# An antibody Fv against a (2Fe-2S)-binding protein

The surface covered by this antibody Fv lay on a (2Fe-2S)-binding protein from Paenibacillaceae. It ran along a largely helical stretch rich in aspartate and glutamate, with a tryptophan and an arginine among them, and extended to the aromatic residues at the end of the chain.

Target sequence: MLDLKGRKMHKQVESIIGQSILDIALKNDLDWGFSCTRGTCARCRCIVETGREFLAEPSDEEWDRLEEEELEQGYRLACQAIVRTDGTIVAINKPYF

Starting design: VH: QVQLVQSGAEVKKPGASVKVSCKASGYNILMSKIHWVRQAPGQGLEWMGRINVGVDIIKYAPRLQDRVTMTRDTSTSTVYMELSSLRSEDTAVYYCARADEDGDVSIDVWGQGTTVTVSS VL: DVVMTQSPLSLPVTLGQPASISCKSSQSLSGSRSTIRLNWFQQRPGQSPRRLIYKVSNRASGVPDRFSGSGSGTDFTLKISRVEAEDVGVYYCMQSSRLPDTFGQGTRLEIK

Nothing was measured in a lab: the structures were predicted, and each effect was called from a model's assessment of the interface. Numbering is sequential along each chain and follows no antibody scheme. Binder residues carry the label VH or VL, and unlabelled residues belong to the target.

At the start, VL faced the target's D60, W63 and D64, while VH covered R65, E67, E69, E70, Y96 and F97. Each variant added one mutation to the running best and was compared with it.

## CDR-L1 and the helix carrying D60 and D64

For the VL S34T variant, the predicted strength of binding stayed about the same. The serine had hydrogen bonded to the target's D60 through its backbone and its side chain. Threonine kept a hydrogen bond to D60 but lost the backbone one. It also carries a hydroxyl, which may explain why the exchange mattered little. The starting design remained the running best.

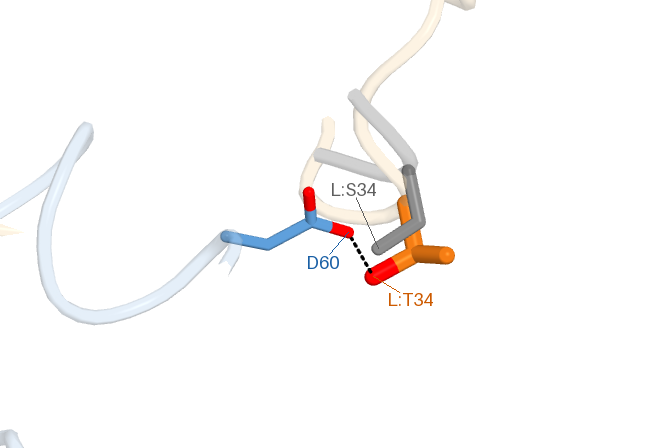
VL S34T beside D60, with the old side chain in gray, the new one in orange and the target's residues in blue. Each close-up shows one of several predicted models, with close polar atoms joined by dashes; the description keeps to bonds found in a majority of the models.

VL R37H was predicted to strengthen binding to the target. The arginine had lain against D64, forming a salt bridge with it and a hydrogen bond to its backbone. Histidine still rested on D64 and hydrogen bonded to it, without the salt bridge. The contacts alone did not explain the gain, though a shorter, less flexible side chain may have fitted more easily against the helix. VL R37H was carried forward.

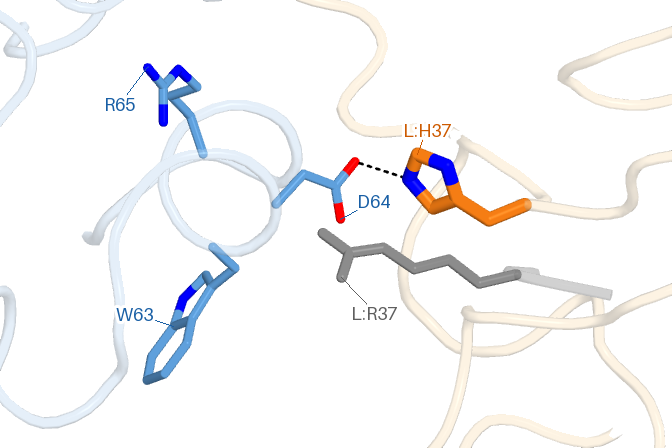
VL R37H with the target's W63, D64 and R65.

## CDR-H1 and CDR-H2 around E67 and Y96

VH N52H, in CDR-H2, improved modelled binding. The asparagine had touched and hydrogen bonded to E67. Histidine stayed against E67 but also reached Y96, to which it now hydrogen bonded. In CDR-H3, VH E101 gained packing against R65 and the backbone of VH G103 gained a hydrogen bond to it. The benefit may have come from the ring spanning E67 and Y96, from the closer seating of CDR-H3, or from both. This variant became the running best.

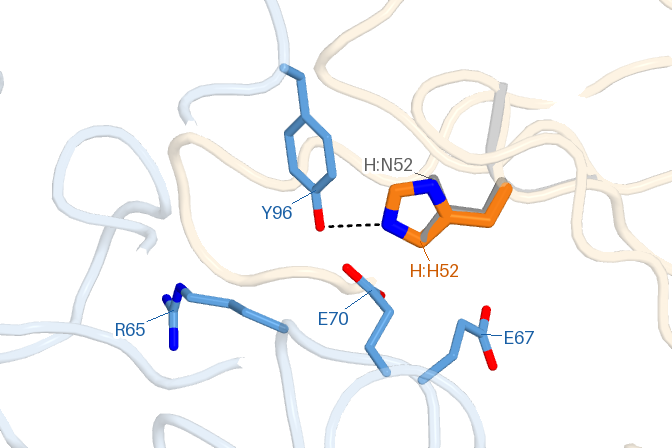
VH N52H among the target's R65, E67, E70 and Y96.

VH V55K was computed to be strongly unfavorable for binding. The valine, also in CDR-H2, had nestled against E70 and Y96. Lysine kept those contacts and added a salt bridge with E70 and hydrogen bonds to Y96 and the R65 backbone. However, VH M31 lost its packing on Y96, and VH H52 lost its packing on E67 and its hydrogen bond to Y96. A long, charged side chain here probably cost more in shed water and disturbed neighbors than its new bonds repaid. Valine stayed.

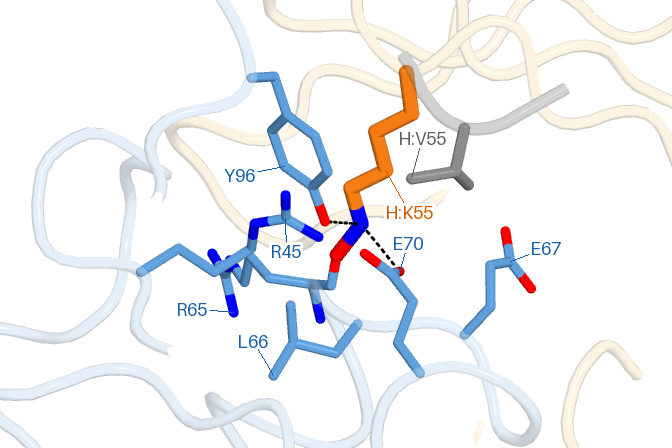
VH V55K with the target's R45, R65, E67, E70 and Y96.

For predicted binding to the target, VH K33R was roughly neutral. In the running best, this CDR-H1 lysine only grazed D64 and E67. Arginine formed a salt bridge with E67 and a hydrogen bond to the D64 backbone. Among the accompanying shifts, VH D102 lost its salt bridge with R43, and VH D104 came close to the like-charged D64. Gains and losses appeared to cancel, and the lysine was retained.

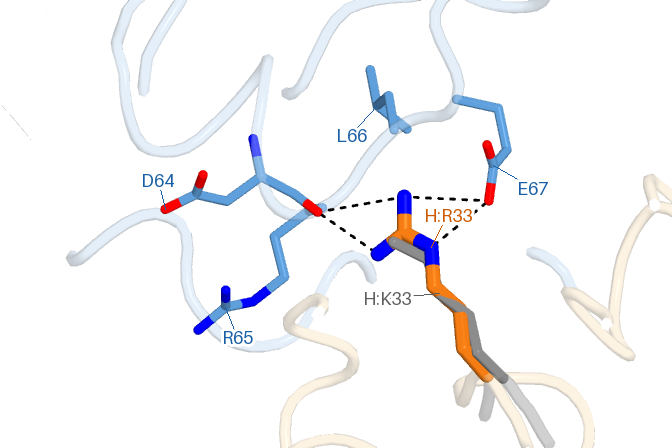
VH K33R alongside the target's D64, R65, L66 and E67.

Per the model, VH G54D probably lowered affinity for the target by a large margin. The glycine in CDR-H2 had made only glancing contact with Y96. The variant could not be placed on the target with confidence, so there were no new contacts to interpret. Glycine takes little room and permits backbone shapes that other residues resist, and either property might have mattered here. The mutation was dropped.

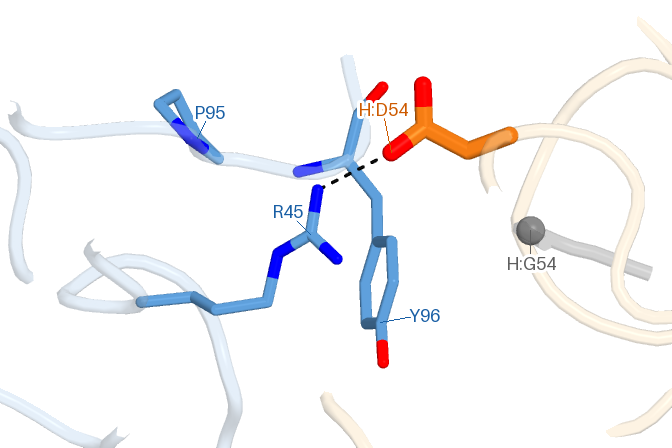
VH G54D near the target's R45, P95 and Y96.

For the VH K33G variant, the predicted strength of binding shrank. Where lysine had brushed D64 and E67, glycine made no consistent contact. VH M31 gained a backbone hydrogen bond to R65, but VH H52 lost its bond to Y96, VH E101 its packing on R65, and VH G103 its bond to R65. Since arginine had been tolerated, a long, positive side chain may have supported the nearby loops while complementing the acidic surface. The running best kept its lysine.

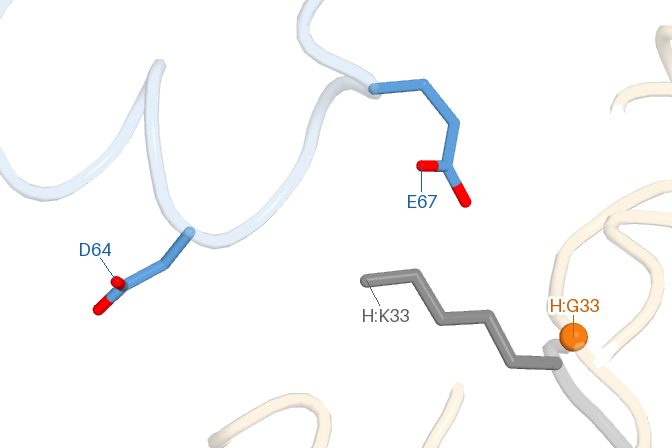
VH K33G opposite the target's D64 and E67.

## CDR-H3 and CDR-H2 around R65 and E70

VH E101L was predicted to strengthen binding to the target greatly. The glutamate in CDR-H3 had packed against R65 and hydrogen bonded to it through the backbone, although the salt bridge seen in the starting design was already absent. Leucine preserved the packing and the backbone bond and also reached Y96. A hydrophobic side chain plausibly suited the aliphatic stem of the arginine and the tyrosine ring, and it removed a negative charge facing an acidic target. VH E101L joined the running best.

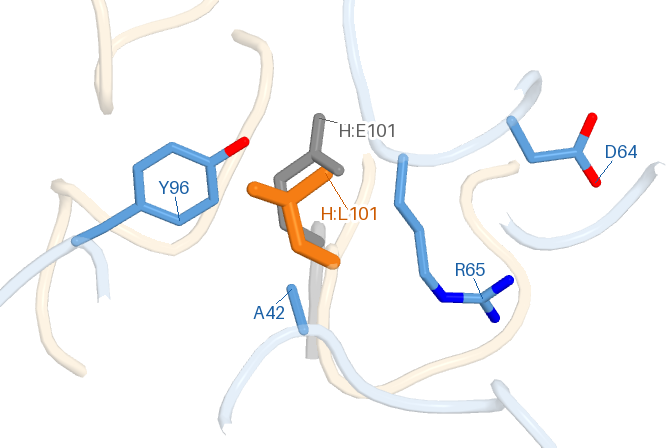
VH E101L with the target's A42, D64, R65 and Y96.

VH D104I had almost no effect on modelled binding. Aspartate at this CDR-H3 position had only skimmed R65, and isoleucine did the same. Trading an acid for a hydrophobic residue seemed to offer little where the side chain had so little surface to cover. The mutation was not kept.

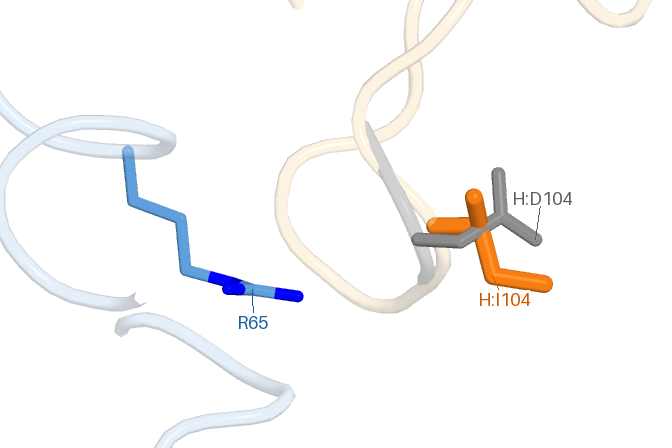
VH D104I near the target's R65.

VH V55H was computed to be unfavorable for binding. Valine had sat against E70 and Y96. Histidine kept E70, touched Y75 and hydrogen bonded to R45, but no longer packed on Y96. As with lysine at this position, new polar bonds did not make up for replacing the valine, which suggested a preference for a nonpolar side chain. The running best was unchanged.

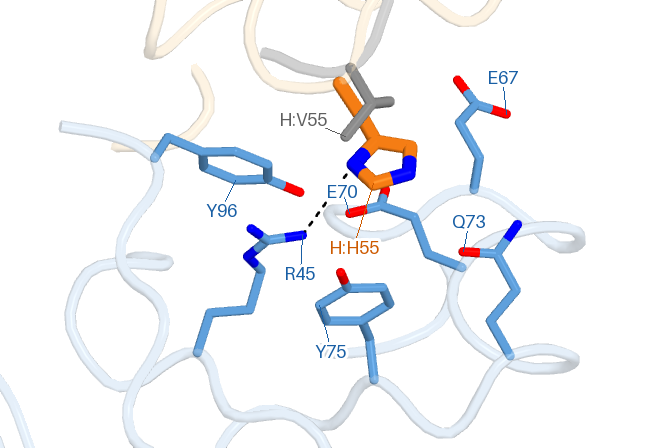
VH V55H among the target's R45, E70, Y75 and Y96.

For predicted binding, VH D102S was about neutral. The CDR-H3 aspartate had formed a salt bridge with R43, in a target loop. Serine made only faint contact with T40 and C41, and VH M31 lost its packing on A42. The salt bridge apparently contributed little overall, as often happens when water can satisfy the charges nearly as well. The aspartate stayed.

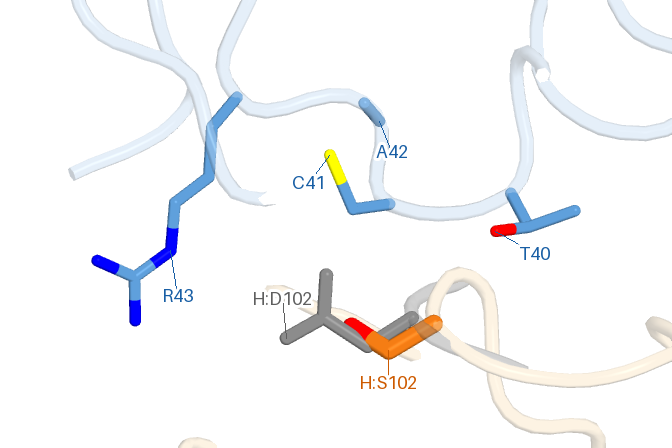
VH D102S beside the target's T40, C41, A42 and R43.

Per the model, VH H52K probably lowered affinity for the target. By this stage the histidine packed on E67 and Y96 and hydrogen bonded to Y96 and the R65 backbone. Lysine reproduced all of this and added a salt bridge with E70, so its own contacts did not account for the decline. Elsewhere, VH K33 traded its bond to the D64 backbone for a salt bridge with E67, VH M31 left A42, and VL T35 lost a backbone bond to D60. Fitting the longer, flexible side chain may have strained the wider interface. Histidine was retained.

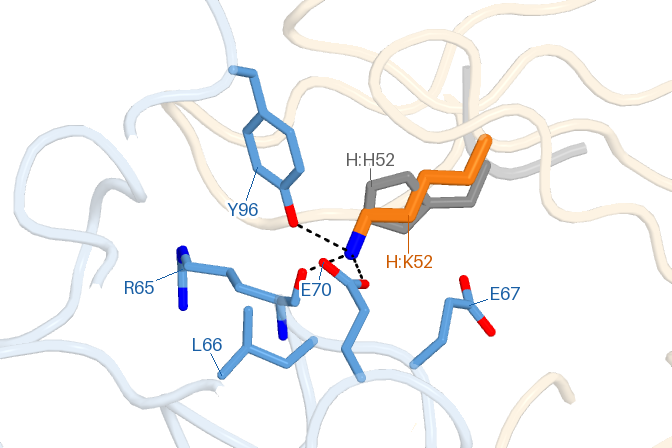
VH H52K with the target's R65, L66, E67, E70 and Y96.

For the VH V105G variant, the computed strength of binding fell. This CDR-H3 valine had pressed against D64 and R65 on the helix, whereas glycine scarcely reached R65. A new hydrogen bond between the backbones of VH L101 and the target's A42 did not compensate. Lost packing was the likely cause, perhaps along with a floppier loop, and the valine stayed.

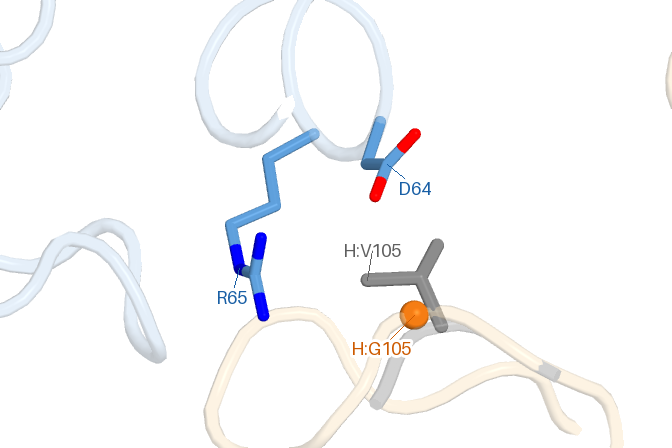
VH V105G next to the target's D64 and R65.

VH V55F left predicted binding to the target essentially unchanged. In place of valine's contacts with E70 and Y96, phenylalanine lay against E69, E70 and Y75. VH L30 picked up packing on Y96, while VH H52 lost its hydrogen bond to that residue. Tolerance of so large a ring suggested that polarity, more than size, had counted against lysine and histidine here. The mutation was not carried forward.

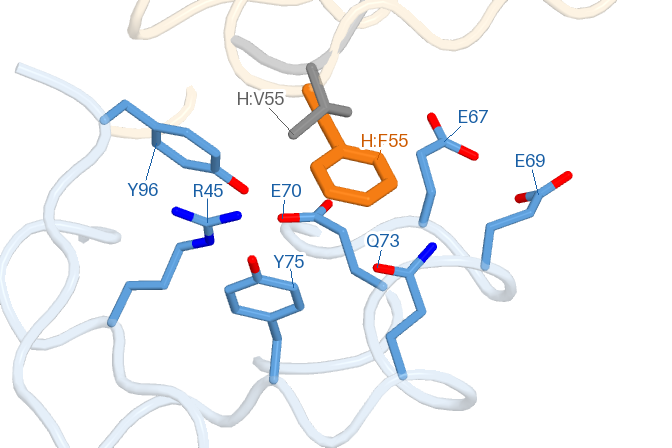
VH V55F among the target's R45, E69, E70, Y75 and Y96.

## CDR-L1 beside D60

VL S34K had no appreciable effect on modelled binding. Lysine kept the backbone hydrogen bond to D60 and lost the one made by the serine hydroxyl. It formed no salt bridge, a reminder that opposite charges need not pair just because they are near each other. Together with the threonine variant, this suggested a permissive position. Serine remained in the running best.

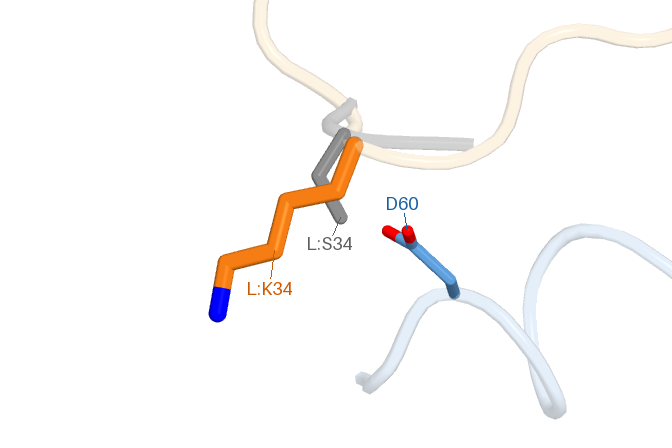
VL S34K beside the target's D60.

VL T35W was computed to be neither clearly favorable nor unfavorable for binding. Threonine had touched D60 and hydrogen bonded to it through backbone and side chain, and tryptophan kept only the packing. VL S34 moved its hydrogen bonding from D60 to D64, and VL R33 gained a salt bridge with E68. The loop seemed able to find alternative contacts of similar worth. Threonine was kept.

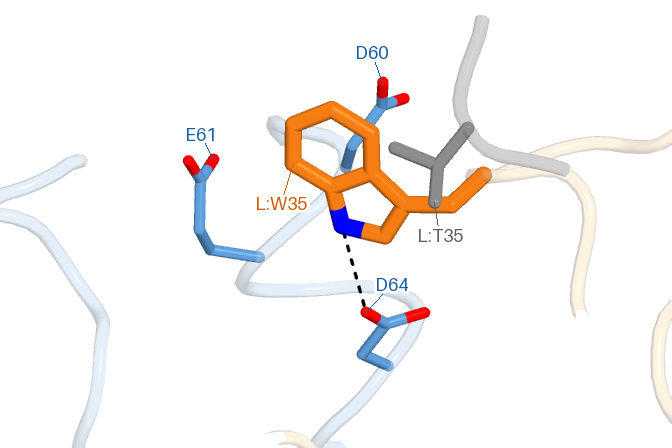
VL T35W with the target's D60, E61 and D64.

## CDR-H2 between E67 and Y96

For predicted binding to the target, VH H52L was detrimental. Leucine still packed on E67 and Y96, but could not make histidine's hydrogen bonds to Y96 and the R65 backbone. Other contacts shifted both ways: VH K33 gained a salt bridge with E67, for example, while VH V55 came away from E70. A nonpolar side chain may have covered polar target groups without offering them a partner. The running best kept histidine.

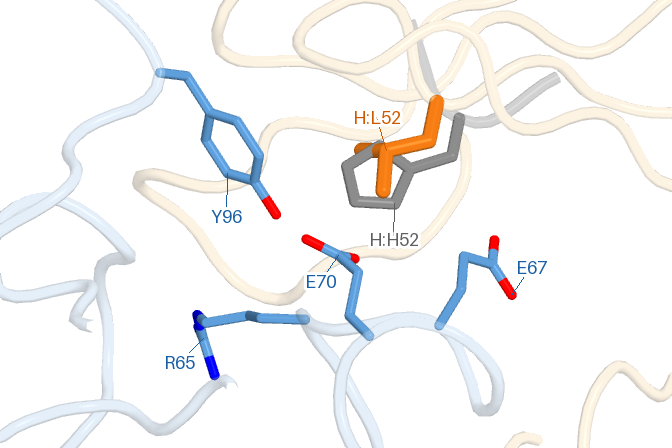
VH H52L among the target's R65, E67, E70 and Y96.

Per the model, VH H52S probably did little to alter affinity for the target. Serine gave up histidine's contacts with R65 and Y96, but touched and hydrogen bonded to E67, and VH K33 again formed a salt bridge with E67. The bond to Y96 was therefore not indispensable, and a compact polar residue may simply have fitted better than lysine or leucine. The contacts did not explain why serine matched histidine when asparagine, in an earlier background, had fallen short of it. Histidine stayed.

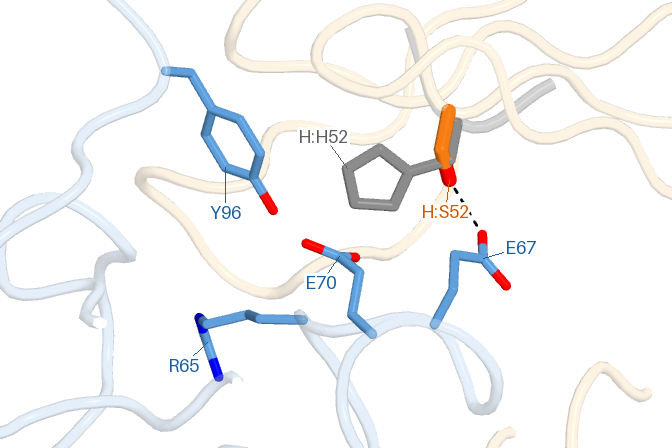
VH H52S with the target's R65, E67, E70 and Y96.

## The interface as a whole

The best design of the series combined VL R37H, VH N52H and VH E101L. Its predicted binding was far better than that of the starting design, and its interface was modelled with confidence.

Final design: VH: QVQLVQSGAEVKKPGASVKVSCKASGYNILMSKIHWVRQAPGQGLEWMGRIHVGVDIIKYAPRLQDRVTMTRDTSTSTVYMELSSLRSEDTAVYYCARADLDGDVSIDVWGQGTTVTVSS VL: DVVMTQSPLSLPVTLGQPASISCKSSQSLSGSRSTIHLNWFQQRPGQSPRRLIYKVSNRASGVPDRFSGSGSGTDFTLKISRVEAEDVGVYYCMQSSRLPDTFGQGTRLEIK

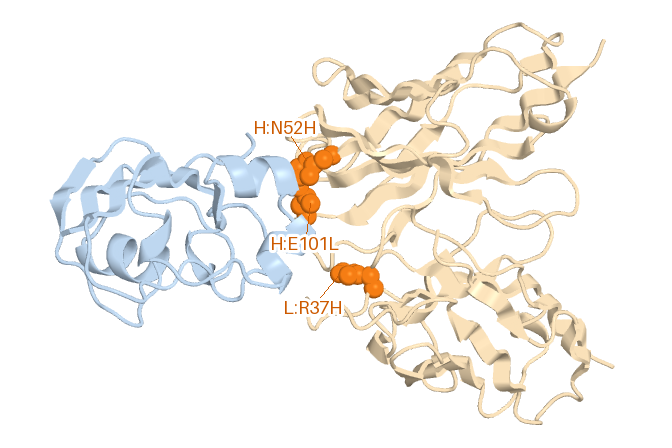
The whole final complex, with the target in pale blue, the binder in pale orange and the side chains that differ from the start as orange spheres.

The predictions favored a binder that fitted closely around the target's D64, R65, E67 and Y96. They preferred hydrophobic side chains at VH 101, where leucine joined R65 to Y96, at VH 105, where valine covered D64 and R65, and at VH 55, where valine or phenylalanine lay against E70. They also favored histidine or serine at VH 52, lysine or arginine at VH 33, glycine at VH 54, and histidine over arginine at VL 37. VL 34, VL 35, VH 102 and VH 104 accepted the substitutions tried with little change.

The choices the predictions disfavored were lysine or histidine at VH 55, aspartate at VH 54, glutamate at VH 101, glycine at VH 33 or VH 105, and lysine, leucine or asparagine at VH 52. Although this surface was acidic, none of the added lysines improved predicted binding. The models favored well-placed nonpolar packing and compact hydrogen-bonding side chains over extra positive charge.